Target, a Sel1 repeat family protein from Xanthomonadales: MKKFARYILTGLLGFAALNASAESPSAPAFESVDHADFFSMLKRADQALQDKESTTVFAQQQRLACAGSQSNQAALGGLYLTGRGVTEDDITGYSWLKLASASGMPAQRDLVKKLEQGMTPAQHVVADAKVEKLQSLYGPMATHMSCSQVNAPGSHLKQLVCNPERIDADGRLVWLKRCVDGK

Starting design, a 63-residue minibinder: DEDEEILMQIYGKQIQVGQLKLMLEKLEGDDDSDELKAIIREFIKQLSSQISALEKKYEKNNS

Predicted starting complex, target first:
Amino acid sequence: MKKFARYILTGLLGFAALNASAESPSAPAFESVDHADFFSMLKRADQALQDKESTTVFAQQQRLACAGSQSNQAALGGLYLTGRGVTEDDITGYSWLKLASASGMPAQRDLVKKLEQGMTPAQHVVADAKVEKLQSLYGPMATHMSCSQVNAPGSHLKQLVCNPERIDADGRLVWLKRCVDGK
Amino acid sequence: DEDEEILMQIYGKQIQVGQLKLMLEKLEGDDDSDELKAIIREFIKQLSSQISALEKKYEKNNS
Repeated sequence: MKKFARYILTGLLGFAALNASAESPSAPAFESVDHADFFSMLKRADQALQDKESTTVFAQQQRLACAGSQSNQAALGGLYLTGRGVTEDDITGYSWLKLASASGMPAQRDLVKKLEQGMTPAQHVVADAKVEKLQSLYGPMATHMSCSQVNAPGSHLKQLVCNPERIDADGRLVWLKRCVDGK
Repeated sequence: DEDEEILMQIYGKQIQVGQLKLMLEKLEGDDDSDELKAIIREFIKQLSSQISALEKKYEKNNS
């Protein structure tokens, strides 16, 4: 029974996976930007995060978090956890950190585990639903953002590298997923 | 291209440092998190070292 059900489900998921391949970027869901403008967005988000008086810090992290940048997804989680630039919301903050931790740093995964240990069963249900929703909207399959941990040259220290999908072979334009309405 | 990649890494790592500092702020009142705070502080130190090395490489490329 379970083995046969597993094969049937795997076959259905296989067909669904072929049909549910990452949808090609398009203008309504994605913004076409110059690669240099993406760098400027990262710089502005960093500057806003460093400036405690910034009135744009939440919007700056949110825009890049929606595009699938794991550093900005983690930063957005941190803003929710501390109530900086947004009303404090620990479950939403956890959910963004959990999304970002998929190829994340050990310290980030340990923080996520500590937050999970502090949740009630009801909070776990809500948090799991939020994580699933965020992954469907802003995970790597939805954003086409490629993030990975790689060793720095000549070092065992890891570094996170995120690259948006290029629109053309010459690589000047990239796709950045937009925030979905109200998110 | 090489300079753009260096800058992308610098900004990405600076954002990582910023979010780790927010995590330290969240944990400030939690006495049960001293080991986690120490891990986070060590990771900030490692990222800052990587940022410094990248900044030196960028400066050398543009001197």

The site is mostly helical. The binder's first helix runs from the target's Phe38, Phe39 and Leu42, past Leu49 and Ser71, toward Thr82, Arg84 and Glu88. Its second helix meets the target's Met105, Ala107, Leu111 and Lys114.

All structures and binding effects here are computed predictions, not experimental findings. Each variant adds a mutation to the incumbent, the best design so far, and is compared with it.

## Variant 1: Ile40Arg

Q: Consider Ile40Arg, in the binder's second helix, where isoleucine has no lasting contact with the target. Does it raise, lower, or preserve predicted binding?

A: It lowers it sharply, and the binder can no longer be placed reliably on the target. Direct contacts do not explain this. Perhaps isoleucine helps hold the binder's helices together, a job that suits a charged arginine poorly.

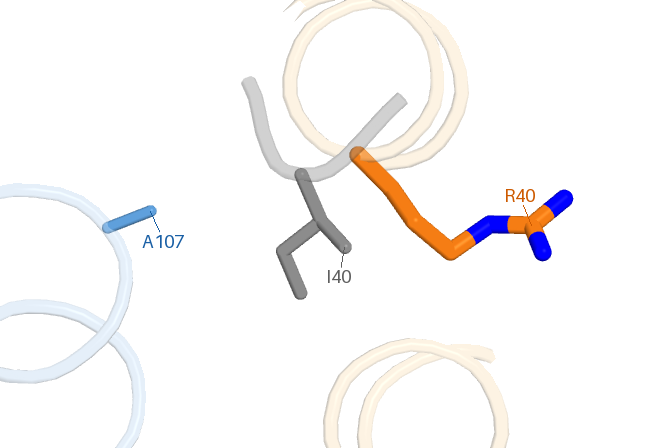
Ile40Arg overlaid on the earlier pose near target Ala107, with the old side chain gray, the new one orange and the target blue. Throughout, dashed lines are the polar contacts of just the one model drawn; only those that persist from model to model count as bonds in the text.

## Variant 2: Glu4Gln

Q: Early in the first helix, the binder's Glu4 grazes the target's His35 and Phe39. Is Glu4Gln favourable or unfavourable for modelled binding?

A: Unfavourable. Glutamine settles against Phe39, and the binder gains contacts with target Met105, Pro106 and Gln108. These gains leave the decline unexplained: touching more of the target need not improve a design.

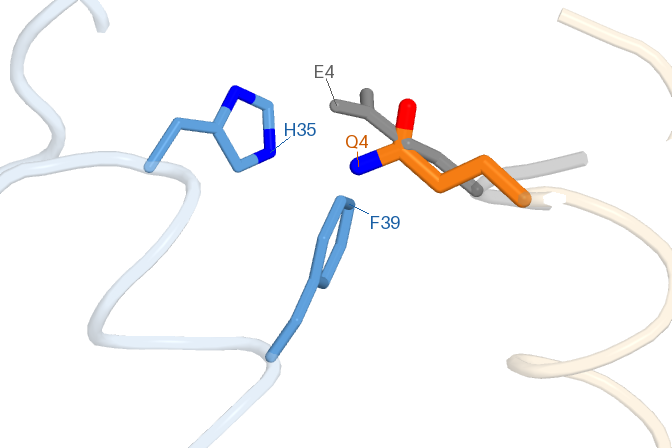
Glu4Gln beside target His35 and Phe39.

## Variant 3: Ile15Glu

Q: Midway along the first helix, the binder's Ile15 rests on target Ala45, Asp46 and Leu49. Is Ile15Glu predicted to make the binder stickier?

A: No, far less sticky, with no dependable bound arrangement. A likely reason is that glutamate brings a negative charge into a partly nonpolar patch, where it must shed water and sit beside the negative Asp46.

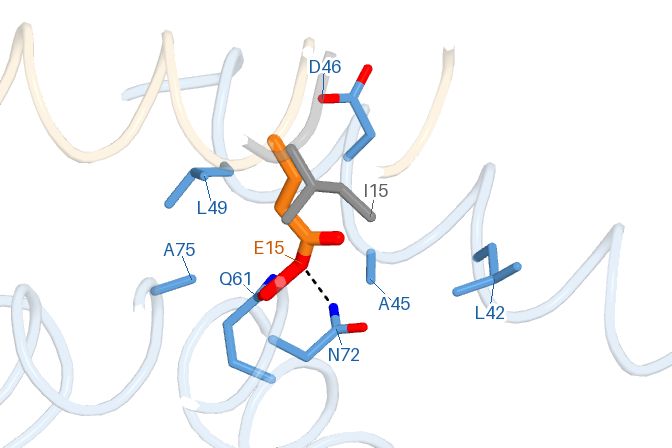
Ile15Glu among target residues including Leu42, Ala45, Asp46 and Leu49.

## Variant 4: Gln14Met

Q: Consider Gln14Met, at a first-helix position that lightly brushes target Asp46 and Gln50. Does computed binding rise, fall, or hold?

A: It roughly holds, so the starting design stays the incumbent. Methionine lies against Asp46, and contacts appear elsewhere with target Ala107 and Gln108. A nonpolar side chain probably has little to gain beside an aspartate.

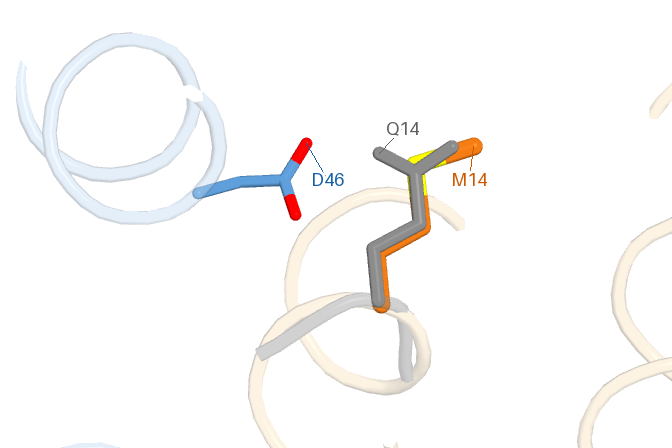
Gln14Met next to target Asp46.

## Variant 5: Glu25Gln

Q: Late in the first helix, the binder's Glu25 only just reaches target Lys52. State whether Glu25Gln is favourable or unfavourable for predicted binding.

A: Strongly unfavourable. Glutamine finds no steady partner, and the binder's Leu36 loses target Leu111. Glutamine keeps the shape of glutamate without its charge, so attraction to Lys52 may matter more than the faint contact suggests.

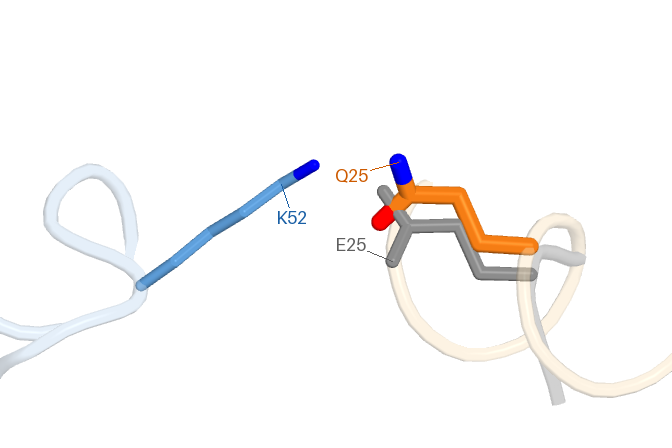
Glu25Gln near target Lys52, with the old binder overlaid on the new pose.

## Variant 6: Met23Lys

Q: Met23, in the binder's first helix, leans on target Leu111. Should we expect Met23Lys to make the binder stickier?

A: No, the prediction is much less sticky, and the binder's placement becomes uncertain. Lysine is long and flexible like methionine, but its charged tip is presumably costly to bury against a leucine.

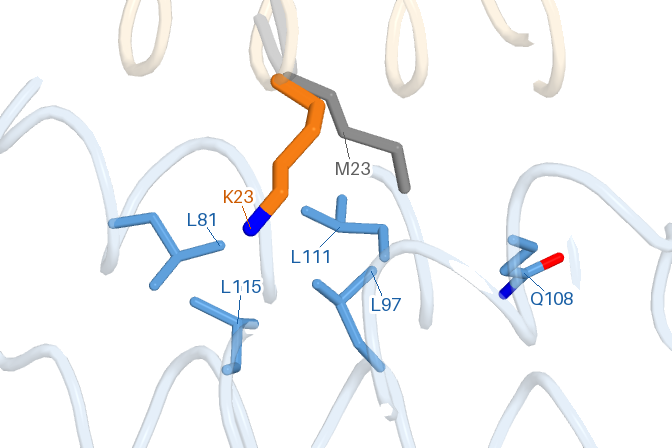
Met23Lys overlaid on the earlier pose, with target Leu81, Leu97, Gln108, Leu111 and Leu115.

## Variant 7: Leu22Ser

Q: Consider Leu22Ser, which replaces a first-helix leucine lying against target Arg84. Does it raise, lower, or preserve modelled binding?

A: It lowers it greatly, and no convincing complex emerges. Arginine has a hydrocarbon stem that leucine can cover, and serine is probably too short and too polar to do the same.

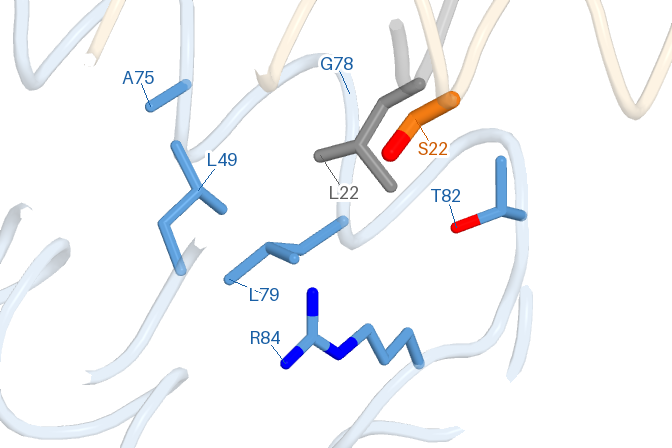
Leu22Ser with target residues including Leu49, Leu79, Thr82 and Arg84.

## Variant 8: Leu22Lys

Q: Leu22Lys puts a longer side chain in place of that same leucine beside target Arg84. Is it favourable or unfavourable for computed binding?

A: Very unfavourable, again without a trustworthy placement. Length alone seems insufficient, and lysine's positive charge may be repelled by the arginine. Together with the serine result, this suggests a need for a nonpolar side chain.

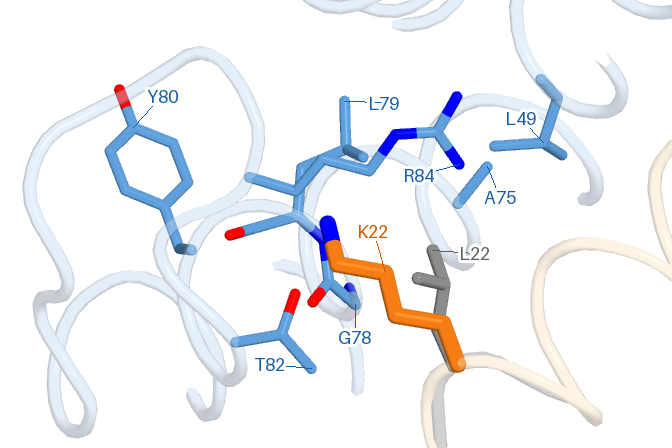
Leu22Lys overlaid on the earlier pose, near target Leu49, Leu79, Thr82 and Arg84.

## Variant 9: Tyr11Trp

Q: The binder's Tyr11 sits in the first helix against target Leu42 and Lys43. Is Tyr11Trp likely to make the binder stickier?

A: No, it is predicted to be far less sticky, and how it would dock is unclear. Tryptophan is still aromatic, but its larger ring system may not fit, or tyrosine's hydroxyl may be missed.

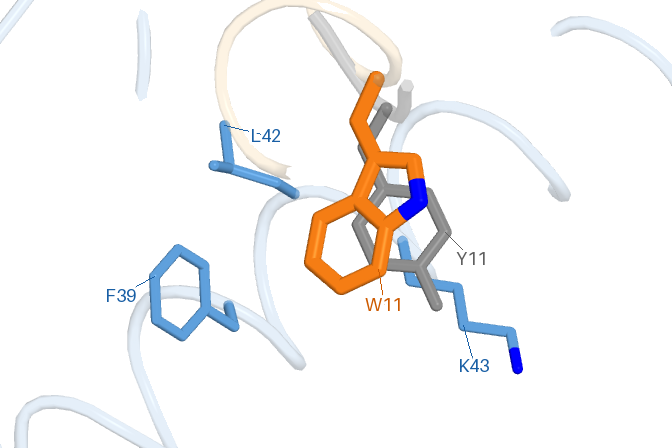
Tyr11Trp beside target Phe39, Leu42 and Lys43.

## Variant 10: Glu25Ile

Q: Consider Glu25Ile, back at the first-helix glutamate that skims target Lys52. Does predicted binding go up, go down, or stay level?

A: It goes far down, leaving no well-defined bound position. A polar and a nonpolar replacement have now both fared badly, which points to the negative charge that each removes.

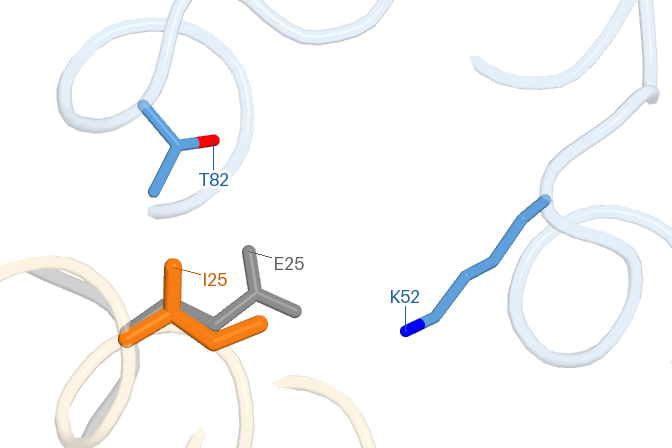
Glu25Ile overlaid on the earlier pose, with target Lys52 and Thr82.

## Variant 11: Glu4Arg

Q: Glu4Arg reverses the charge of the first-helix residue that grazes target His35 and Phe39. State whether it is favourable or unfavourable for modelled binding.

A: Neither; it looks neutral and is not kept. Arginine retains the same light contacts, and the binder's Gln14 gains a backbone hydrogen bond with target Gln50. Negative charge therefore seems dispensable here, and its loss cannot by itself explain Glu4Gln.

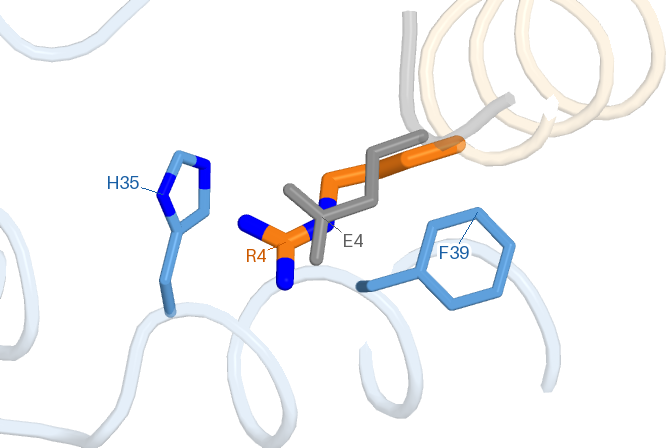
Glu4Arg beside target His35 and Phe39.

## Variant 12: Glu5Gln

Q: Glu5, early in the binder's first helix, has no consistent partner on the target. Is Glu5Gln expected to make the binder stickier?

A: Yes, it is predicted to be stickier. Glutamine forms a hydrogen bond with target Asn163. Its amide can donate as well as accept hydrogen bonds, and costs less to take out of water than a carboxylate, which plausibly explains the gain. This variant becomes the incumbent, and Glu5Gln is carried forward.

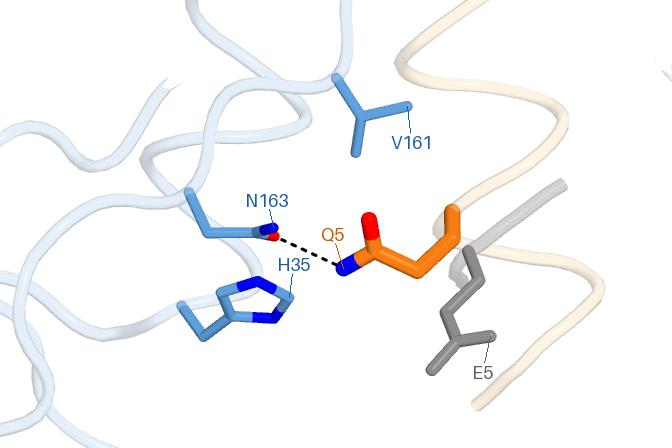
Glu5Gln with target His35, Val161 and Asn163.

## Variant 13: Asp30Met

Q: Consider Asp30Met, in the loop between the binder's helices, where aspartate makes marginal contact with target Tyr7. Does it raise, lower, or preserve computed binding?

A: It roughly preserves it. Methionine meets target Lys114 and Leu115, and the binder shifts, gaining contacts with target Gly78, Leu79 and Met105. Meanwhile its Gln5 loses the bond to Asn163, and its Met8 leaves target Phe38 and Leu42. Gains and losses appear to cancel, and the mutation is not kept.

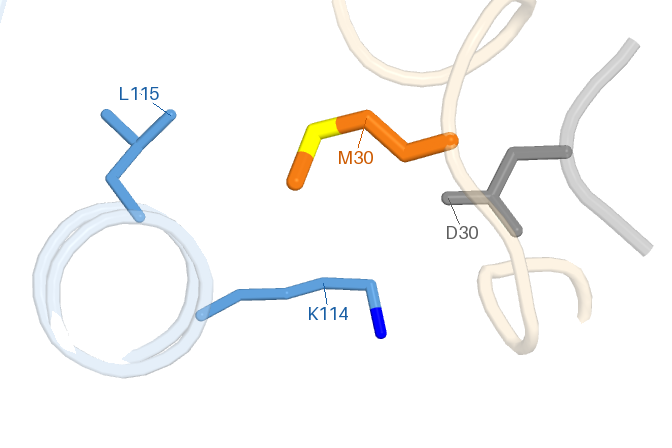
Asp30Met near target Lys114 and Leu115, with the old binder overlaid on the new pose.

## Variant 14: Glu25Gln

Q: In the incumbent carrying Glu5Gln, the first helix's Glu25 forms a salt bridge with target Lys52. Is Glu25Gln favourable or unfavourable for predicted binding in this setting?

A: Strongly unfavourable. Glutamine lies against target Thr82 instead, and the binder moves. It gains contacts with target Gly78, Leu79 and Gln108, but its Gln5, Leu7 and Tyr11 lose target Asn163, Phe39 and Asp46, respectively. The charge pair may help hold the whole helix in register.

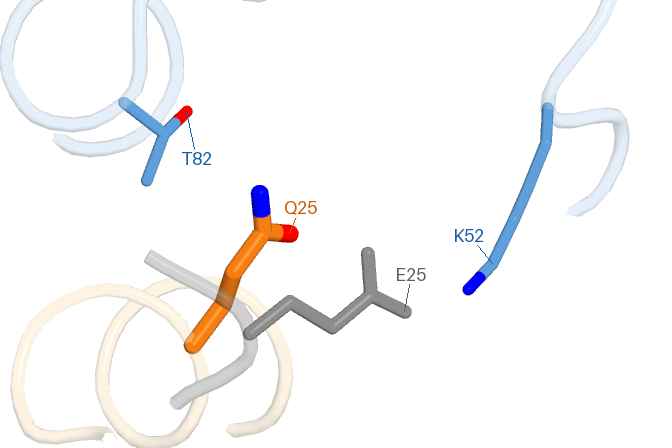
Glu25Gln with target Lys52 and Thr82.

## Variant 15: Met8Trp

Q: Met8, in the binder's first helix, nestles among target Phe38, Phe39 and Leu42. Is Met8Trp likely to make the binder stickier?

A: No, it is modelled as less sticky. Tryptophan keeps those partners and adds target His35, so lost contacts are not the explanation. Flexible methionine may simply follow this surface better than a bulky, rigid ring.

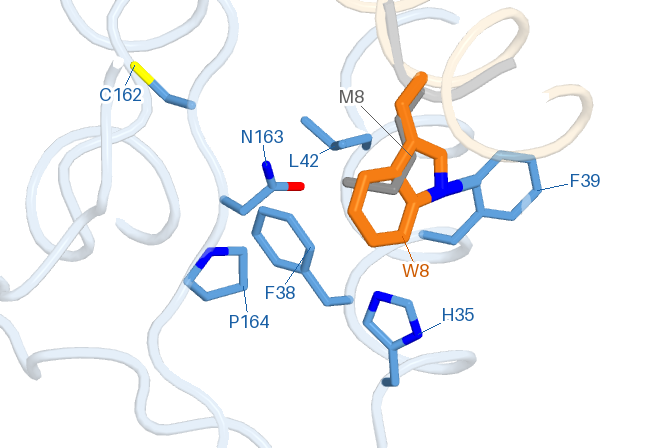
Met8Trp among target residues including His35, Phe38, Phe39 and Leu42.

## Variant 16: Leu22Ile

Q: Consider Leu22Ile, which swaps the first-helix leucine against target Arg84 for its isomer. Does it raise, lower, or preserve predicted binding?

A: It raises it greatly. Isoleucine keeps Arg84 and adds target Thr82. The binder's Gln14 gains a hydrogen bond to target Asp46, and its Gln50 and Ala53 reach target Pro153, although its Ile40 loses a contact the incumbent makes with Leu111. Unlike serine and lysine, isoleucine stays nonpolar, and branching nearer the backbone may seat both helices better. Leu22Ile joins Glu5Gln in the new incumbent.

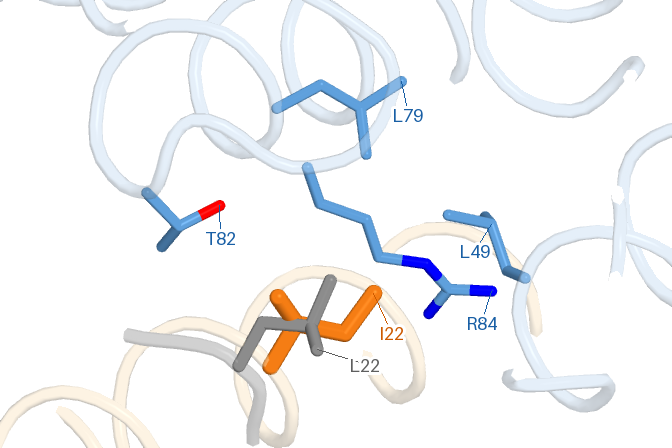
Leu22Ile with target Leu49, Leu79, Thr82 and Arg84.

## Variant 17: Lys26Asn

Q: Near the end of the first helix, the binder's Lys26 lies along target Thr82 and forms a salt bridge with Glu88. State whether Lys26Asn is favourable or unfavourable for modelled binding.

A: Highly unfavourable, with no reliable docking, so the incumbent stands. Asparagine is neutral and shorter, so it cannot form the salt bridge and probably covers less of Thr82.

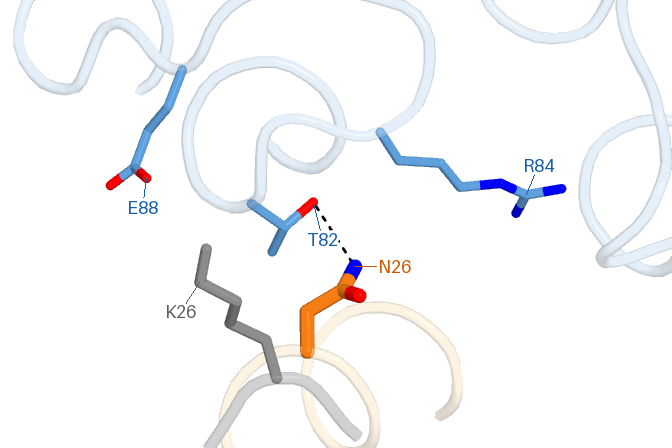
Lys26Asn near target Thr82, Arg84 and Glu88.

## What this target wants

The best design overall is Glu5Gln/Leu22Ile. It is predicted to bind far better than the starting design, and its interface is modelled with confidence.

Final sequence: DEDEQILMQIYGKQIQVGQLKIMLEKLEGDDDSDELKAIIREFIKQLSSQISALEKKYEKNNS

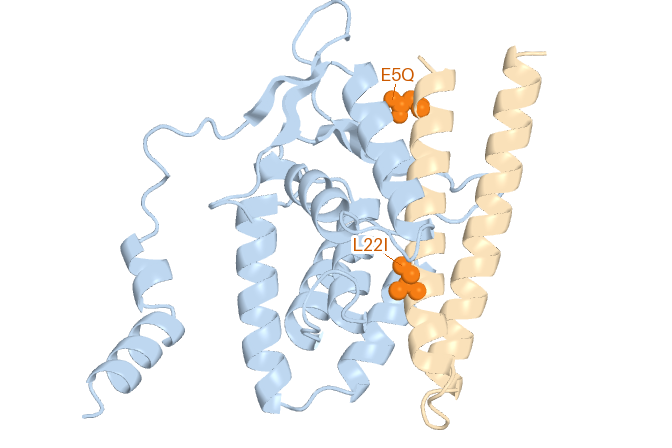
The final complex, with the target pale blue, the binder pale orange and the Glu5Gln/Leu22Ile side chains as orange spheres.

The predictions favour a first helix with a closely fitted, largely nonpolar face. Binder Met8 covers target Phe38, Phe39 and Leu42, while Tyr11 meets Phe39, Lys43 and Asp46. Further along, binder Ile15 sits against target Ala45 and Leu49, Ile22 against Thr82 and Arg84, and Met23 against Leu81 and Leu111. Shape counts as well as chemistry, with isoleucine preferred to leucine at position 22.

Around that face, they favour matched polar partners: glutamine at binder position 5 for target Asn163, a negative charge at 25 for Lys52, and a long positive side chain at 26 for Glu88. The second helix adds Leu36, Ile39, Phe43 and Leu47 along the target's stretch from Met105 to Leu115, and also reaches target Pro153, though no variant tests those binder positions.

The predictions argue against putting charge at binder positions 15, 22, 23 or 40, shrinking 22 to serine, removing the charges at 25 or 26, placing glutamine at 4, and enlarging 8 or 11 to tryptophan.